Side-chain replacements in a minibinder against a putative RNase H-like nuclease

The target is a putative RNase H-like nuclease from an unclassified Sphingobium.

Target sequence: MPLSMLPITGRREADNAVSRAYGARKCSTHTPSPARPGKISDDLYANFGRAGYVLQVQAPVLRGLVEVYPHPALVELMGAAERLPYKAGKVRSYWRNLTPAERKVQLLAQWAAISAALNTVLAGSIDATLRTDENSTGTQLKSCEDVLDAIVCAWVGTTILSGKARPFGDEKAAIWIPTTPAG

Starting binder sequence: MPVLDDGEKKLEEEKKIARKYFKKYGYSEEALKKVKLNFKIARKIAKKQGLPDNLIVINPSLLSKR

The predicted pose of the binder on its target:
């Protein structure tokens, strides 16, 4: 009689594969819990599949729905040793010993470096430069982070279509991560 | 009319249908705004690079239900 070998929380092989490859670089995905299973992702995939965007889990990819995760993608973009400190909501964790003003300076510097790399790999397809400064409000910073995230996701999409990304997972789900563009 | 636009028109219609499903299942106004932003940026980049705009690229952490 077959027994379920799957975690009770419903953790996917895509999550396991990313954690094996990027966990030491602090890019593990969040593990679903019994109280918060991965149901929102399953509903999302079913909804887009109904609309004609079928989830893609292996190359080649011509059309469909793809799942991405910005942290390991940014590690590959920047050639970084570990996940980048780029989330506005995490600046207190990233820079514990800095003032709020100093934390903002660090965040904006991180965004500028990422934007410059995106401008290079996107070769003028879009200007990834963010218009922020030390006077930007938390709401303005969050809006800019959303734009930056959207550009990162679109960049990963171009690497998938060009055969320069690798799927991590199985036939049920995969997270796509670009291969190192500088190398 | 050039046949070259048929693929883009079909993709735009499918994205419209996907947005309709997204609204039907109660995703927040904030999540809808992020999805629209993602589609806009992805289309612009794909067009400039001469790549098909055939993908929906989702980071599930950007989406939340109401």
């Amino acid at each position: 009689m077959p027994l379920s070998m799957l975690p009770i929380t419903g953790r996917r092989e895509a999550d396991n594969a990313v954690s094996r490859a990027y966990g030491a670089r602090k890019c593990s995905t969040h593990t679903p819990s019994p109280a918060r299973p991965g149901k929102i992702s399953d509903d999302l995939y079913a909804n887009f599949g109904r609309a004609g965007y079928v989830l893609q889990v292996q190359a080649p990819v011509l059309r469909g729905l793809v799942e991405v995760y910005p942290h390991p993608a940014l590690v590959e973009l920047m050639g970084a040793a570990e996940r980048l400190p780029y989330k506005a909501g995490k600046v207190r964790s990233y820079w514990r010993n800095l003032t709020p003003a100093e934390r903002k300076v660090q965040l904006l510097a991180q965004w500028a470096a990422i934007s410059a790399a995106l401008n290079t790999v996107l070769a003028g397809s879009i200007d990834a430069t963010l218009r922020t400064d030390e006077n930007s409000t938390g709401t303005q910073l969050k809006s800019c982070e959303d734009v930056l995230d959207a550009i990162v996701c679109a960049w990963v999409g171009t690497t998938i279509l060009s055969g320069k990304a690798r799927p991590f997972g199985d036939e049920k789900a995969a997270i796509w991560i670009p291969t190192t563009p500088a190398g | 009319m050039p046949v070259l636009d048929d693929g883009e028109k079909k993709l735009e219609e499918e994205k419209k249908i996907a947005r309709k499903y997204f609204k039907k299942y109660g995703y927040s106004e904030e999540a809808l705004k992020k999805v629209k932003l993602n589609f806009k940026i992805a289309r612009k980049i794909a067009k400039k690079q001469g790549l098909p705009d055939n993908l929906i690229v989702i980071n599930p952490s950007l989406l939340s239900k109401r």

All structures and outcomes described here are computed predictions, and none has been checked by experiment.

In the S64Y variant of the starting design, predicted recognition of the target is essentially intact. Binder Ser64 has no stable partner, whereas tyrosine rests against target Arg36 and hydrogen-bonds to the Pro37 backbone. These contacts bring no evident benefit, and the starting design remains the running best.

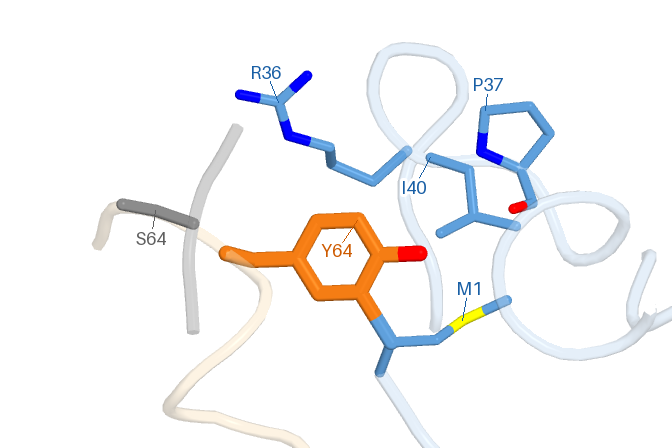
S64Y near target Arg36 and Pro37, with the old side chain overlaid in gray, the new one in orange and target residues in blue. Each close-up shows one of several predicted models, with close polar atoms joined by dashes; the text goes by what most predictions agree on, which may be fewer bonds.

If I58L and P60I are introduced, the predicted verdict for binding is improvement. Binder Leu58 preserves the strand's contacts. Pro60 touched only target Glu67, while Ile60 also reaches Thr29, Tyr69 and Ile175 and forms a backbone hydrogen bond with Val68. Proline lacks an amide hydrogen, so replacing it plausibly extends strand pairing, although neither replacement is tested alone. Both are carried forward.

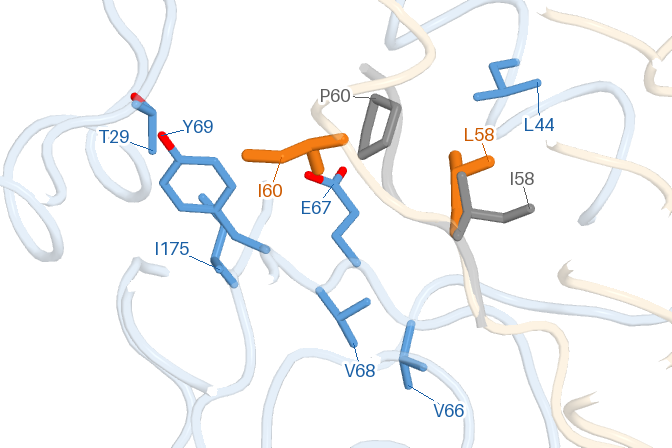
I58L and P60I with target Thr29, Glu67, Val68, Tyr69 and Ile175.

Grafting K34R onto the running best leaves its modelled grip about unchanged. Arginine still lies against target Asp146 but lacks the lysine's salt bridge, suggesting that this ion pair matters little. The binder keeps Lys34.

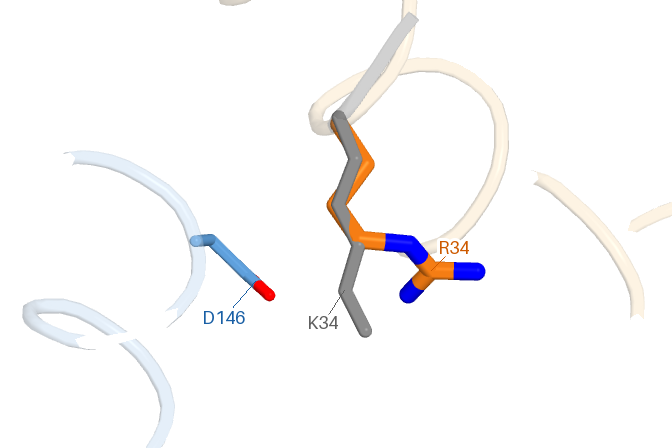
K34R beside target Asp146.

In the K65V variant, predicted recognition is poorer. Neither residue holds a lasting target contact from this position in the binder's tail, so the contacts do not explain the decline. Lysine stays.

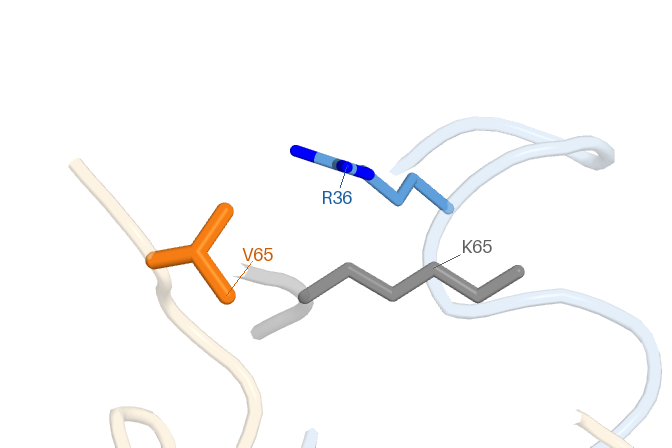
K65V, overlaid near target Arg36.

If A42L, L51I and L58V are introduced, binding is expected to suffer. Binder Leu42 adds target Gly157 to its Ala154 contact, Ile51 loses target Leu161, and Val58 trades target Leu65 for Met1 and Leu3. The lost leucine contacts may weaken hydrophobic packing, but this round cannot separate the causes. None is kept.

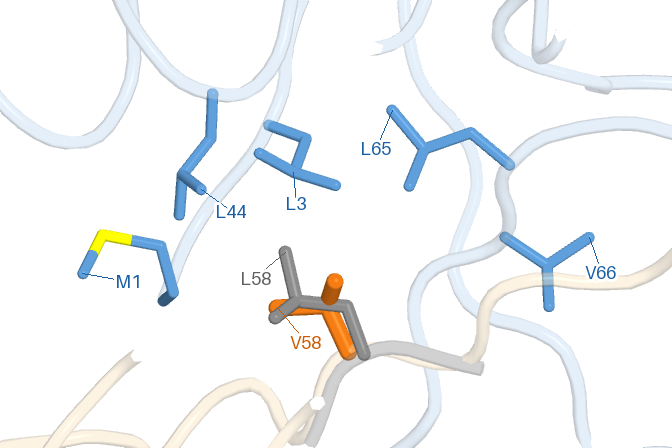
L58V among target Met1, Leu3 and Leu65.

Grafting V57H onto the running best loosens its predicted grip. Histidine still meets target Val66 and Val68 but exchanges Cys153 for Ala154. A larger, polar ring probably suits this nonpolar patch less well, and binder Val57 is retained.

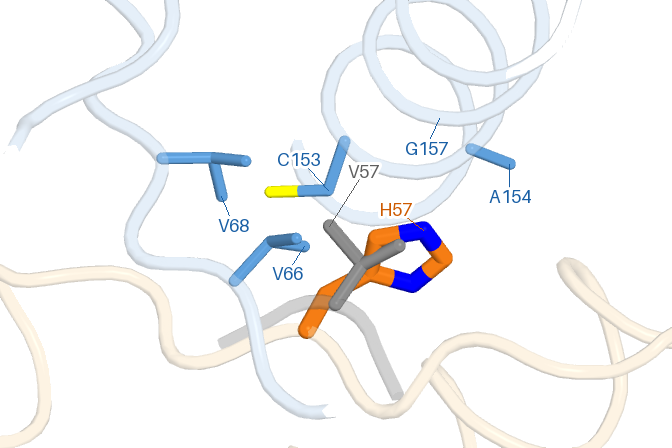
V57H with target Val66, Val68, Cys153 and Ala154.

In the N38S variant, computed recognition is poorer. Binder Asn38 sits against target Ala150, which serine only grazes. The shorter side chain likely leaves a gap between the helices, and the replacement is dropped.

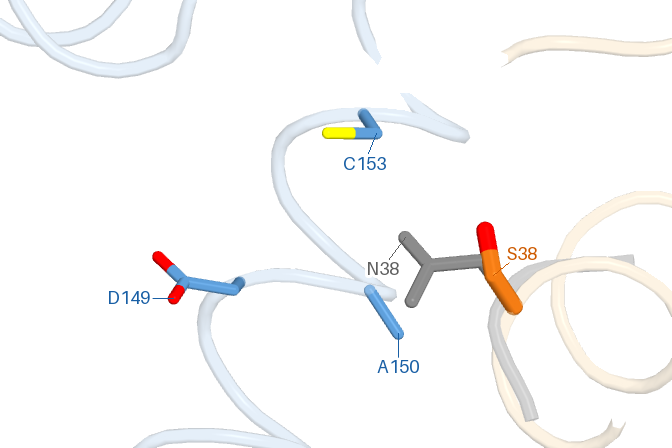
N38S facing target Asp149, Ala150 and Cys153.

With I56F and S61Q, the predicted verdict is severe impairment. Binder Phe56 keeps its strand pairing but loses target Phe48, while Gln61 settles against target Tyr69, which serine only brushed. The ring may be too bulky for its site, though its effect is not isolated. Both are discarded.

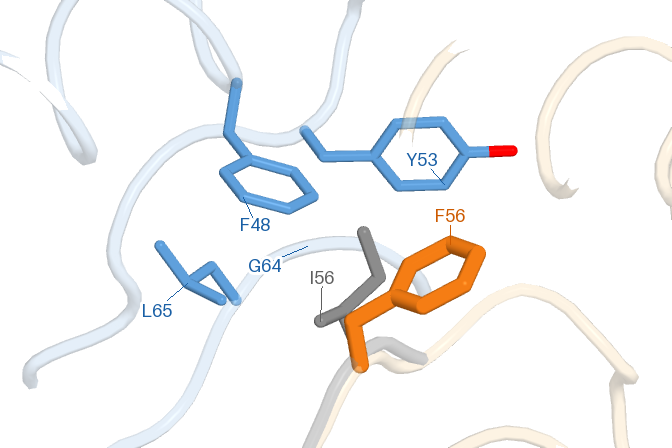
I56F among target Phe48, Tyr53 and Leu65.

Adding I17L and R43K to the running best weakens its modelled hold. Binder Ile17 contacts target Asn47 and Phe48, whereas leucine scarcely reaches Asn47. Binder position 43 has no steady partner before or after. Binder Phe39 also loses target Phe48, so poorer coverage of that ring may contribute. Neither replacement is adopted.

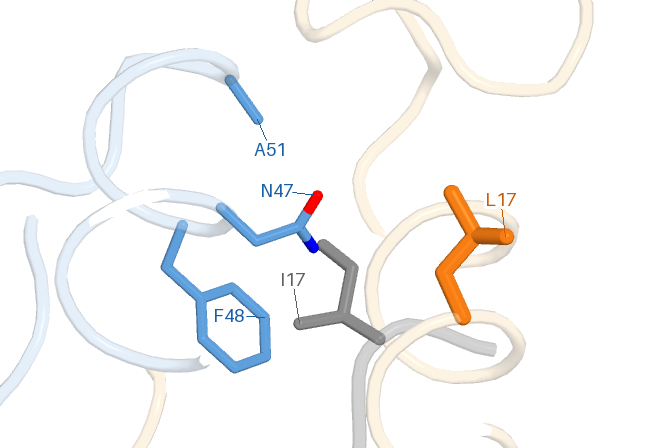
I17L near target Asn47, Phe48 and Ala51.

In the variant combining R43N, L51I and N59F, predicted recognition is far poorer. Binder Asn43 remains unengaged, and Ile51 loses target Thr158 and only skims Leu161. Phe59 leaves target Pro70 for Val66, Ala154 and Gly157 while keeping Cys153. The binder shifts, perhaps to accommodate the ring, and its first helix loses contacts with target Ile40, Asp43 and Phe48. The running best stands.

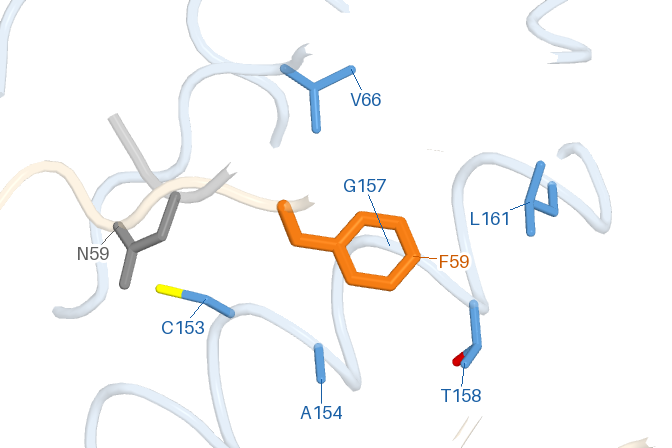
N59F, overlaid near target Val66, Cys153, Ala154 and Gly157.

If Q49I, V57Y and N59L are introduced, predicted binding falls sharply. The variant cannot be placed reliably, so its contacts are unknown. Isoleucine cannot reproduce the hydrogen bonds from binder Gln49 to target Ser125 and the Leu122 backbone, and tyrosine may crowd the region where binder Val57 and Asn59 meet target Cys153. All three are rejected.

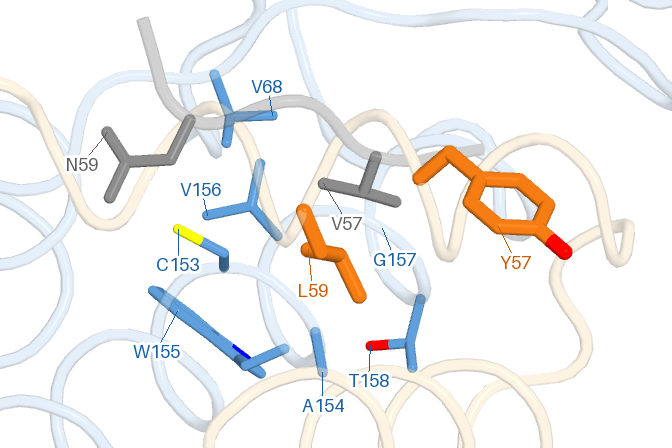
V57Y and N59L laid onto the earlier pose, near target Val68, Cys153 and Ala154.

Grafting I56V onto the running best improves its predicted grip. Valine keeps the contacts with target Phe48, Tyr53 and Leu65 and the backbone bonds to Gly64 and Val66. Binder Arg43 gains a hydrogen bond to target Tyr53, and binder Leu55 meets target Arg63. The smaller side chain may let its neighbours seat more closely. It is carried forward.

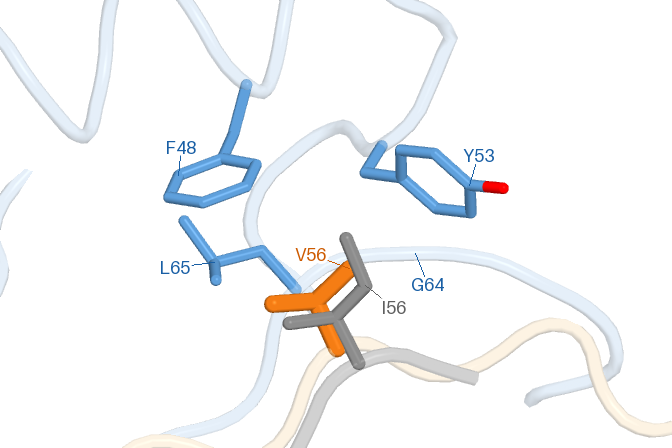
I56V among target Phe48, Tyr53 and Leu65.

In the variant bearing Y25W, A42V and V56I, modelled recognition is much poorer. Binder Tyr25 lies against target Lys39, Ile40 and Asp43 and hydrogen-bonds to Asp43; tryptophan touches Asp43 and Leu44 without that bond. Binder positions 42 and 56 keep their partners, although V56I undoes the preceding gain. The damage may be shared, and none is kept.

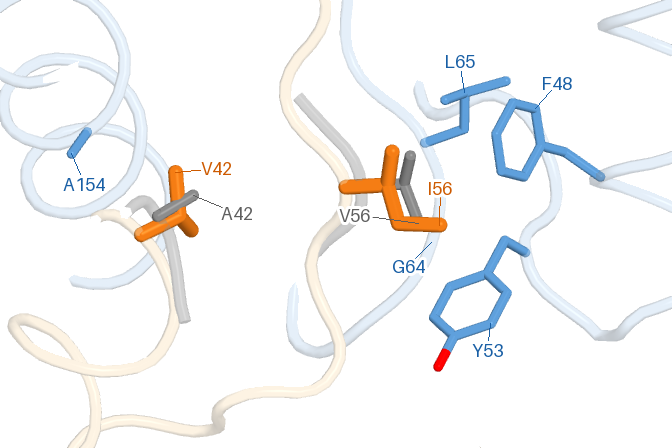
V56I and A42V with target Phe48, Tyr53, Leu65 and Ala154.

If Y25R is introduced alone, the computed verdict is a large impairment. Arginine forms a salt bridge with target Asp43 but gives up the packing against Lys39 and Ile40. Charge pairing apparently cannot substitute for a ring that both packs and donates a hydrogen bond, so binder Tyr25 stays.

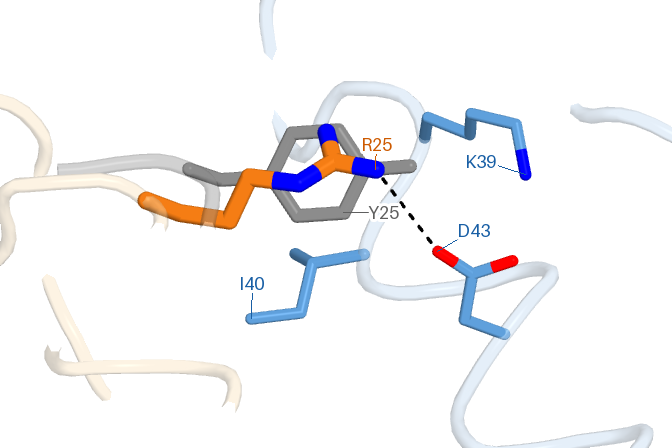
Y25R beside target Lys39, Ile40 and Asp43.

Grafting A46F, S61E and S64Y onto the running best tightens its predicted grip. Binder Ala46 hardly reached target Thr158 and Leu161, whereas phenylalanine covers both, along with Gly157. Glu61 replaces serine's glancing contacts with packing against target Tyr69 and a salt bridge to Lys87. Tyr64 engages target His30 and Arg36, where serine had no partner. S64Y alone was neutral in the first round, which hints that the other replacements, or the combination, supply the gain. All three are carried forward.

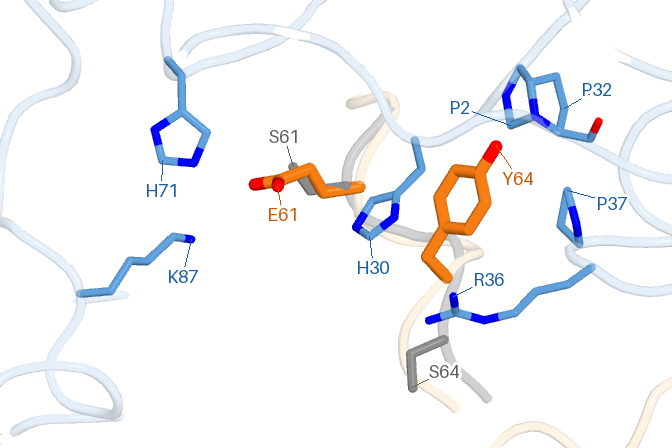
S61E and S64Y with target His30, Arg36 and Lys87.

In the variant with L37N and V56E, predicted recognition is far poorer. Binder Asn37 loses leucine's contacts with target Asp146, Val147 and Ala150. Glu56 keeps its backbone bonds and target Tyr53 but loses Phe48 and Leu65. Both put polar groups where hydrophobic side chains had packed, a likely cause of the decline, and neither is retained.

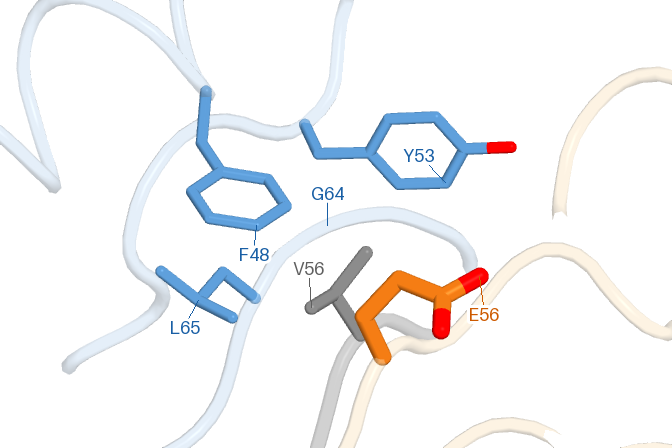
V56E among target Phe48, Tyr53 and Leu65.

The best design overall carries A46F, I56V, I58L, P60I, S61E and S64Y. It is predicted to bind far better than the starting design, with a confidently modelled interface.

Final binder sequence: MPVLDDGEKKLEEEKKIARKYFKKYGYSEEALKKVKLNFKIARKIFKKQGLPDNLVVLNIELLYKR

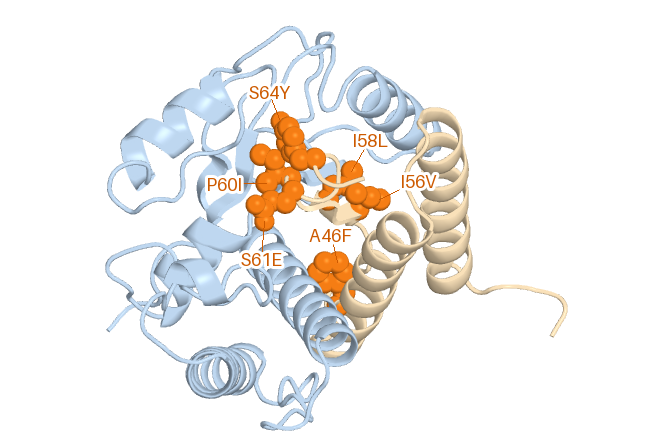
The final complex, with the target in pale blue, the binder in pale orange and side chains that differ from the start as orange spheres.

The predictions favor a binder whose residues 54 to 60 pair backbone to backbone with target Gly64, Val66 and Val68. Compact, nonpolar valine is preferred at binder positions 56 and 57, followed by Leu58 and Ile60, which were tested as a pair. On the binder's helices, the predictions favor Tyr25 for packing and hydrogen bonding around target Asp43, and Asn38 for reaching target Ala150. Combined replacements give less direct support to hydrophobic Ile17, Leu37, Phe46 and Leu51, polar Gln49 and Asn59, and acidic Glu61 opposite target Lys87. The predictions argue against bulky or charged side chains in the middle of the binder's strand, against shortening Asn38 or replacing Lys65 with valine, and against trading Tyr25 for a salt bridge.